Editing a minibinder against ribosomal protein uL5

The most distinctive residue of this site is an arginine, carried on a loop beside a patch of β-strands, that offers a binder both a positive charge and a long hydrocarbon stem. It belongs to uL5, a protein of the large ribosomal subunit, here from Candidatus Peregrinibacteria. The structures and the changes in binding described below all come from computation, and none has been measured.

Target sequence: MKKYESLHDRLRGPIAEALKKELKVTNIHALPRIEKVTVNVGINRSKMDSKESHEYVAQCLSKITGQKAVLTHSRKAISNFKIREGLVVGAVVTLHGRRMEEFLDRFLSYILPRIRDFRGVTPKLDGHGNYAIGLKDHSIFPEVPAPEANKIFGVQVQITTNAKADEPAFALLKHMGVPFRLARAAKTSSSKS

Starting binder, 63 residues: GKEEIRRLEEEKSELVRFMLQFQFMIEISEDEEDLKFYREQLKGARKEFKEVMRQLKEAYANN

This is the structural model for those sequences.
């Protein structure tokens, strides 16, 4: 029995076939695809407002993704008295191509299942075919340096698709193995009281 | 032109990222000053996003 091991191969084989059937599309070029994955960290200003903390966050994100992270800065709109423009607010890595697919493969098959009491993720996209998953504790990723208790931070994984609507994007994400939390109760009528 | 649309689309993408980031930070933050900061950031990003969308609509209509 031949087995598709990587997400890369599955996207071009069994996932593509399943999408053709579900979306009733014959042209493979009309199928939804992942354009990029953005791994994003917001910095907790009350706990992590030092240069060393910012570097730690960036280092962790770089190890998590295998690509050098870039610090992000606040936008100008917060320019009131005590808050200076250009404050570090987080770190980001944007992944494309093979590196993106390898990260997603690992994220979906290894990282998410490690979440304690994990019940799936909310099946709500942004209306434009994009999806984000937030993790409260970056240490779920085994690559990171051991954190001190006050250096735990959240990580958000944003998946951008080329779909213009949520339905085709949802189908793609479902077949990729995103563990959506599905509502089942409304269809159950086992008691007709 | 086409270059203007591409630049605006990149700005849109960055603003979406920021809005998602700030929304997430609001959900997980417990400190009131952090919450105030992220809520202000989100409000500003939403305002900028509306303006970028307006400019994109105009740019597409002109091309």
């Amino acid at each position: 029995m031949k087995k598709y091991e990587s997400l890369h191969d599955r996207l071009r084989g069994p996932i593509a076939e399943a999408l053709k059937k579900e979306l009733k599309v014959t042209n493979i070029h009309a199928l939804p695809r992942i354009e990029k994955v953005t791994v994003n960290v917001g910095i907790n200003r009350s706990k992590m407002d030092s240069k060393e903390s910012h570097e730690y966050v960036a280092q962790c994100l770089s190890k998590i993704t295998g690509q050098k992270a870039v610090l992000t800065h606040s936008r100008k709109a917060i320019s009131n008295f005590k808050i200076r423009e250009g404050l570090v607010v987080g770190a980001v890595v944007t992944l494309h191509g093979r590196r993106m697919e390898e990260f997603l493969d690992r994220f979906l098959s290894y990282i998410l299942p490690r979440i304690r009491d994990f019940r799936g993720v909310t099946p709500k996209l942004d209306g434009h075919g994009n999806y984000a998953i937030g993790l409260k504790d970056h240490s779920i990723f085994p690559e990171v340096p051991a954190p001190e208790a006050n250096k735990i931070f959240g990580v958000q994984v944003q998946i951008t698709t080329n779909a213009k609507a949520d339905e085709p994007a949802f189908a793609l994400l479902k077949h990729m193995g995103v563990p959506f939390r599905l509502a089942r109760a409304a269809k159950t009528s086992s008691s007709k009281s | 032109g086409k270059e203007e649309i591409r630049r605006l689309e990149e700005e849109k993408s960055e603003l979406v990222r920021f809005m998602l980031q700030f929304q997430f930070m609001i959900e997980i933050s417990e400190d009131e000053e952090d919450l105030k900061f992220y809520r202000e950031q989100l409000k500003g990003a939403r305002k900028e996003f509306k303006e970028v969308m307006r400019q994109l609509k105009e740019a597409y209509a002109n091309n």

That arginine is the target's Arg75. In the starting model, the binder's Glu11 and Glu48 form salt bridges with it, while Leu15 and Phe18 rest against it. The binder's first helix lies across the target's strands, and its second helix reaches the loops around Ser46 and Ile78. Each trial edits the working design, meaning the best binder so far.

Trial 1. Arg17→Phe leaves predicted affinity about the same. On the binder's first helix, Arg17 lies against the target's Thr38, Val92 and Gln158, with a hydrogen bond to Gln158 that involves the backbone. Phenylalanine keeps all of this and also reaches Asn40. The arginine's charge therefore seems dispensable, and the ring brings no evident benefit. The edit is not kept.

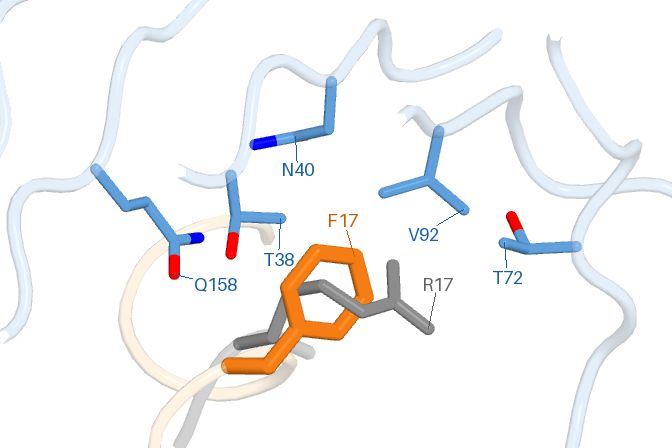
Arg17→Phe near the target's Thr38, Asn40, Val92 and Gln158, with the old side chain gray, the new one orange and target residues blue. Throughout, dashed lines are the polar contacts of just the one model drawn; some don't hold up in repeat predictions, and the text doesn't count them.

Trial 2. Met25→His makes predicted binding much weaker. Met25, farther along the first helix, sits against the target's Gly42. With histidine there is no reliable model of the complex, so no new contacts can be described. Glycine leaves the backbone exposed, and a flexible, nonpolar methionine may cover it in a way that a rigid, polar ring cannot. Met25 stays.

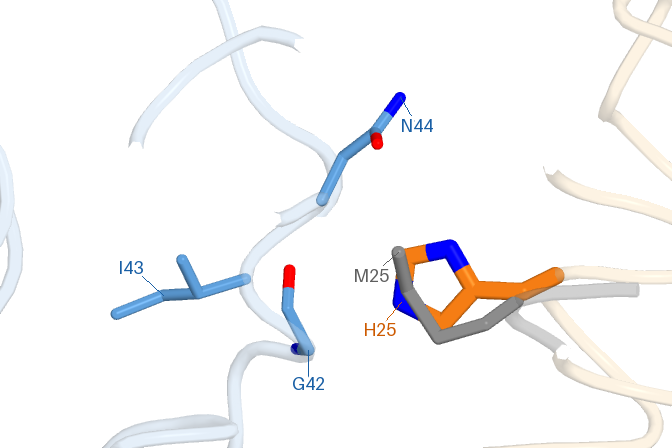
Met25→His beside the target's Gly42, Ile43 and Asn44.

Trial 3. With Glu11→Asp, predicted affinity is essentially unchanged. Aspartate is a carbon shorter, yet it still makes the salt bridge to the target's Arg75. The binder's Leu15 and Glu48 no longer nestle against that arginine, at no apparent cost. Either acid seems to serve, and the working design keeps glutamate.

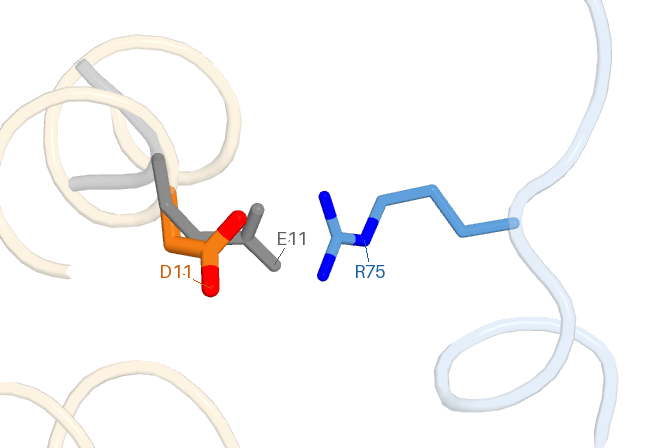
Glu11→Asp with the target's Arg75.

Trial 4. Asp31→Glu makes no real difference to predicted binding. This residue sits in the loop between the binder's helices and touches the target's Ser46 both before and after. The longer acid finds no new partner, although the binder's Gln21 picks up a hydrogen bond to the backbone of the target's Val41. The edit is dropped.

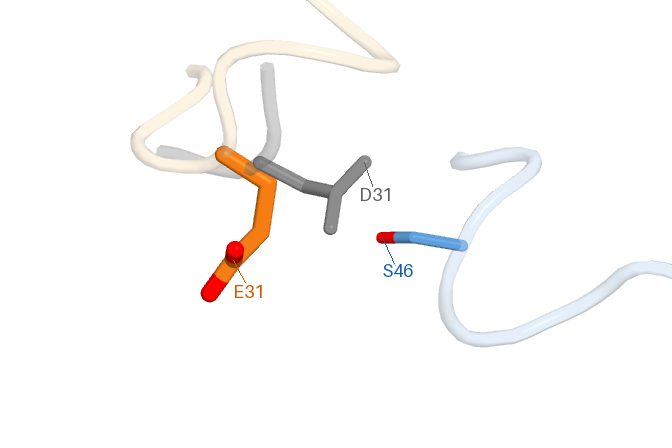
Asp31→Glu next to the target's Ser46.

Trial 5. For Arg17→Phe/Leu20→Phe, predicted affinity is higher. Phe17 makes the same contacts as in trial 1. Leu20, on the next turn of the helix, touches the target's Gln158 and has a backbone hydrogen bond with Gln156. Phe20 retains both and extends over Asp126, Asn130, Tyr131 and Ala132. Since Arg17→Phe alone was neutral, the gain probably comes from Phe20, whose flat ring covers surface that leucine leaves open. Both edits enter the working design.

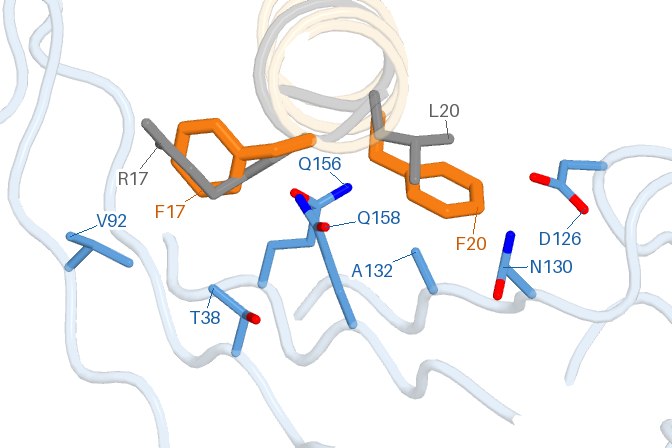
Arg17→Phe/Leu20→Phe among the target's Thr38, Val92, Asp126, Asn130, Ala132, Gln156 and Gln158.

Trial 6. Phe17→Met gives stronger predicted binding. Methionine keeps the contact and backbone hydrogen bond with the target's Gln158 but gives up Thr38, Asn40 and Val92. Nearby, the binder's Gln21 gains a backbone hydrogen bond with Gln156. The smaller footprint does not readily explain the result, though a flexible side chain might let the helix settle more comfortably. Met17 is carried forward.

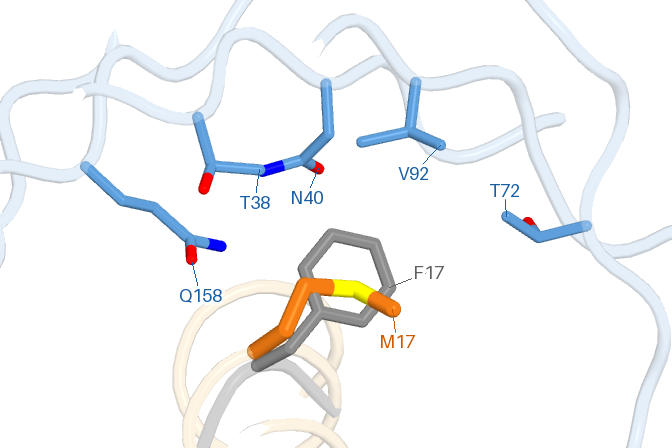
Phe17→Met near the target's Thr38, Asn40, Val92 and Gln158.

Trial 7. Predicted affinity holds about level with Glu11→Asp/Glu14→Pro. In the working design, both of these first-helix glutamates form salt bridges with the target's Arg75, and neither replacement has a lasting contact with the target. Proline also tends to disturb a helix, so the tolerance is notable. These salt bridges may be worth little because they are exposed to water, or because the binder's Glu48 still pairs with the arginine. Neither edit is kept.

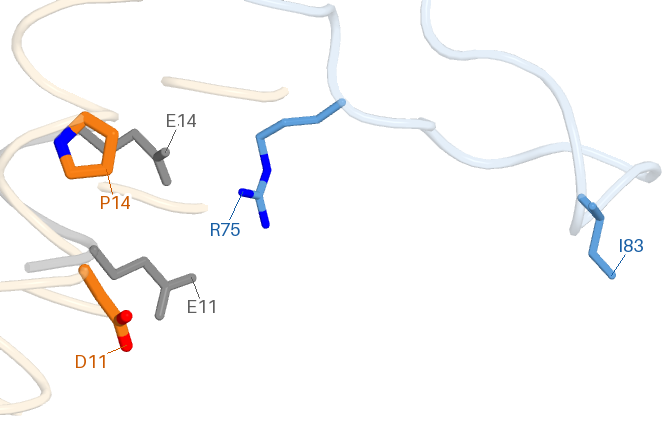
Glu11→Asp/Glu14→Pro with the target's Arg75 and Ile83.

Trial 8. Gln21→Leu has little effect on predicted binding. In the middle of the first helix, Gln21 hydrogen-bonds to the target's Asn40 and lies against Asn40 and Gly42. Leucine cannot make that side-chain bond, but it keeps the packing and the backbone bond with Gln156, and it adds Val41. The extra nonpolar contact may offset the lost hydrogen bond. Gln21 remains in the working design.

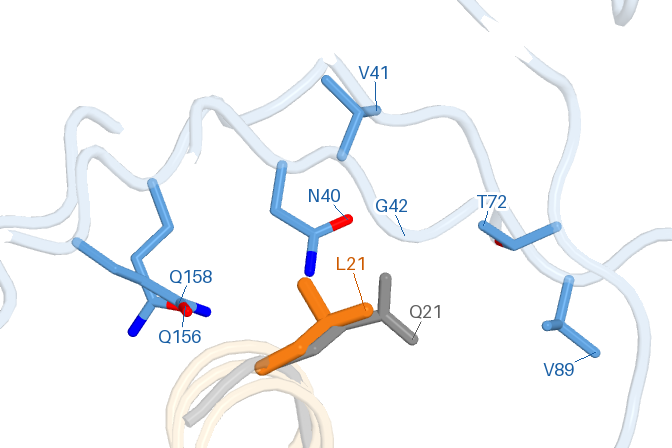
Gln21→Leu by the target's Asn40, Val41, Gly42 and Gln156.

Trial 9. After Glu48→Gln, predicted affinity is about where it was. From the binder's second helix, Glu48 forms a salt bridge with the target's Arg75 and touches Ile78. The neutral amide holds on to neither, and the binder's Phe18 also loses contact with Arg75. Taken with trial 7, this suggests that no single salt bridge to the arginine is essential. The edit is set aside.

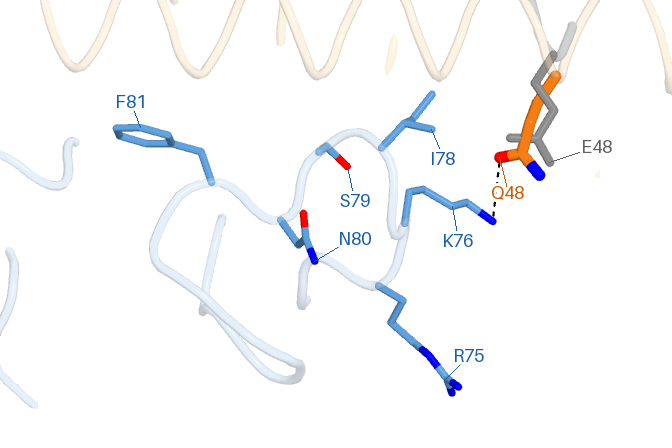
Glu48→Gln near the target's Arg75 and Ile78.

Trial 10. Gln21→His results in higher predicted affinity. Like glutamine, histidine hydrogen-bonds to the target's Asn40, but it also leans on Val89 and bonds to that residue's backbone. The binder's Phe18 now reaches His73, and Phe22 reaches Val89. In exchange, position 21 loses its contacts with Gly42 and Gln156, and the binder's Tyr38 loses a hydrogen bond to the backbone of Ile43. A plausible reading is that the imidazole ring combines hydrogen bonding with a flat packing face, which neither glutamine nor leucine offers. His21 joins the working design.

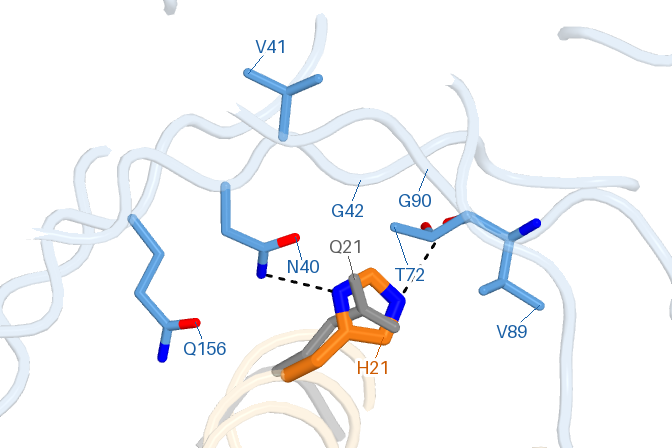
Gln21→His among the target's Asn40, Gly42, Val89 and Gln156.

Trial 11. Phe20→Trp brings much weaker predicted binding. Tryptophan touches the same target residues as phenylalanine, from Asp126 to Gln158, so its own contacts do not show why. Elsewhere, the binder's Met17 loses its backbone hydrogen bond with Gln158, and Phe49 comes away from the target's His128. The larger ring may prop the binder off the surface. Phe20 stays.

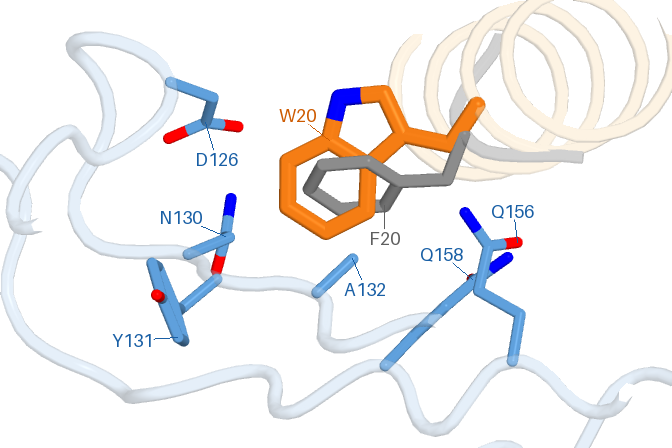
Phe20→Trp against the target's Asp126, Asn130, Tyr131, Ala132, Gln156 and Gln158.

Trial 12. With Phe24→Pro, predicted affinity is far lower. Phe24, on the first helix, spreads across the target's Gly134, Leu135, Gly154, Val155 and Gln156, where the glycines leave room for a ring to lie close to the backbone. Proline reaches only Gln156, and the binder shifts position. Its Met25, Ile28 and Glu30 find new partners, but Ser13 loses the target's Lys36, Glu14 loses Arg75 and Phe18 loses His73. Both the missing ring and proline's strain on the helix could be responsible, and this trial cannot separate them. The edit is discarded.

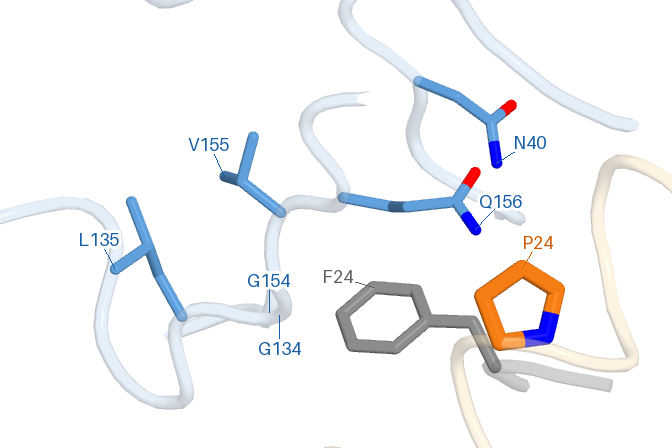
Phe24→Pro over the target's Gly134, Leu135, Gly154, Val155 and Gln156.

Trial 13. Predicted binding is much weaker for Phe20→Met/Glu48→Leu. Met20 touches the same target residues as Phe20, while Leu48 trades the Arg75 salt bridge for nonpolar contact with Ala77 and Ile78. The binder's Phe18 also loses the target's His73. Removing the charge at position 48 was harmless in trial 9, which casts suspicion on the loss of the flat ring at position 20. However, neither edit is tested alone, so the cause remains open. Neither is carried forward.

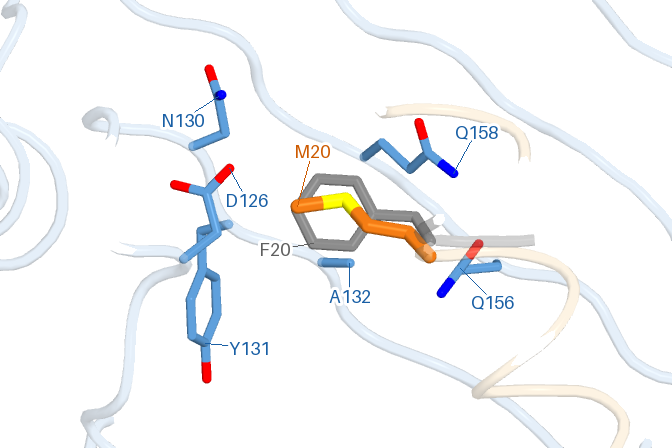
Phe20→Met beside the target's Asp126, Asn130, Tyr131, Ala132, Gln156 and Gln158.

Trial 14. Phe18→Tyr leaves predicted binding much as it is. On the first helix, Phe18 rests against the target's His73 and Arg75. Tyrosine stays against Arg75 and replaces the His73 packing with a hydrogen bond to that residue's backbone. The exchange appears to be even, perhaps because the hydroxyl must give up water to make its bond. The working design retains Phe18.

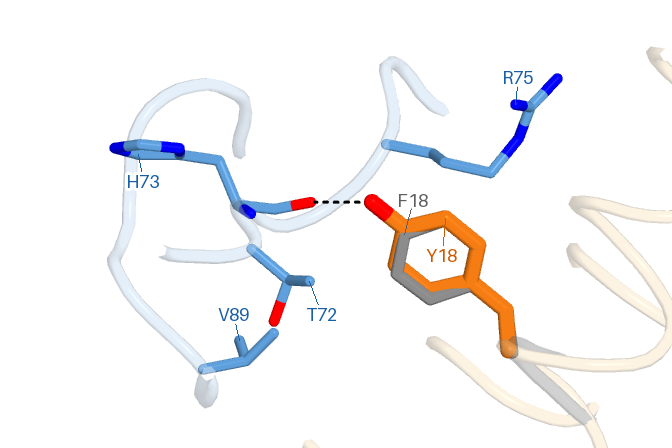
Phe18→Tyr next to the target's His73 and Arg75.

Trial 15. Val16→Phe lowers predicted affinity. Val16, on the first helix, touches the target's Asn130, whereas phenylalanine loses that contact and meets His128 instead. The binder's Phe20 and Phe49 already occupy this part of the target, so another ring may crowd a spot that suits a compact side chain. Val16 stays.

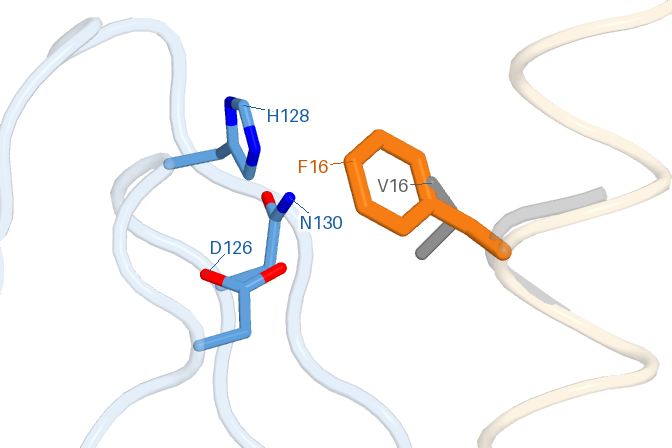
Val16→Phe near the target's Asp126, His128 and Asn130.

The best design overall is the one from trial 10, which differs from the start by Arg17→Met/Leu20→Phe/Gln21→His. Its predicted affinity is much higher than that of the starting binder, and its interface is modelled with confidence.

Final binder: GKEEIRRLEEEKSELVMFMFHFQFMIEISEDEEDLKFYREQLKGARKEFKEVMRQLKEAYANN

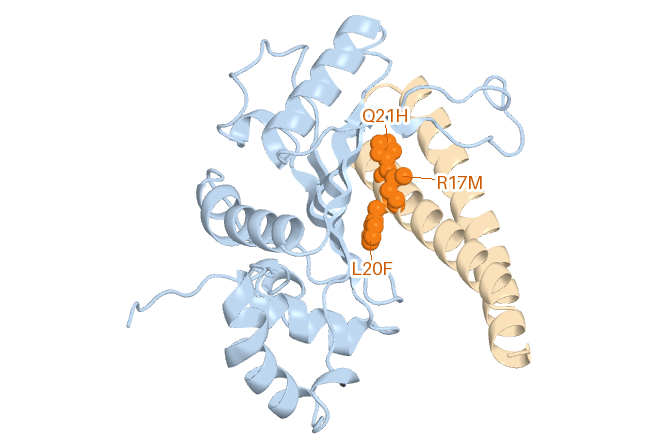
The whole final complex, with the target pale blue, the binder pale orange and the side chains that differ from the start as orange spheres.

For this target, the predictions favor an interface carried by the middle of the binder's first helix. Position 20 does best with phenylalanine, spanning the target's Asp126, Asn130, Tyr131 and Ala132. Position 21 favors histidine, which can hydrogen-bond to Asn40 and the Val89 backbone while packing against both residues. Flexible methionine is preferred at position 17, beside Gln158. Phe24 over the target's Gly134 and Gly154, and Met25 over Gly42, are worth preserving, although each was compared with only one alternative.

The predictions are more permissive around the target's Arg75 and Ser46. Either phenylalanine or tyrosine serves at binder position 18, either acid serves at 11 and 31, and individual salt bridges can be spared. What they disfavor is extra bulk at 16 or 20, proline at 24, histidine at 25, and methionine at 20 combined with leucine at 48.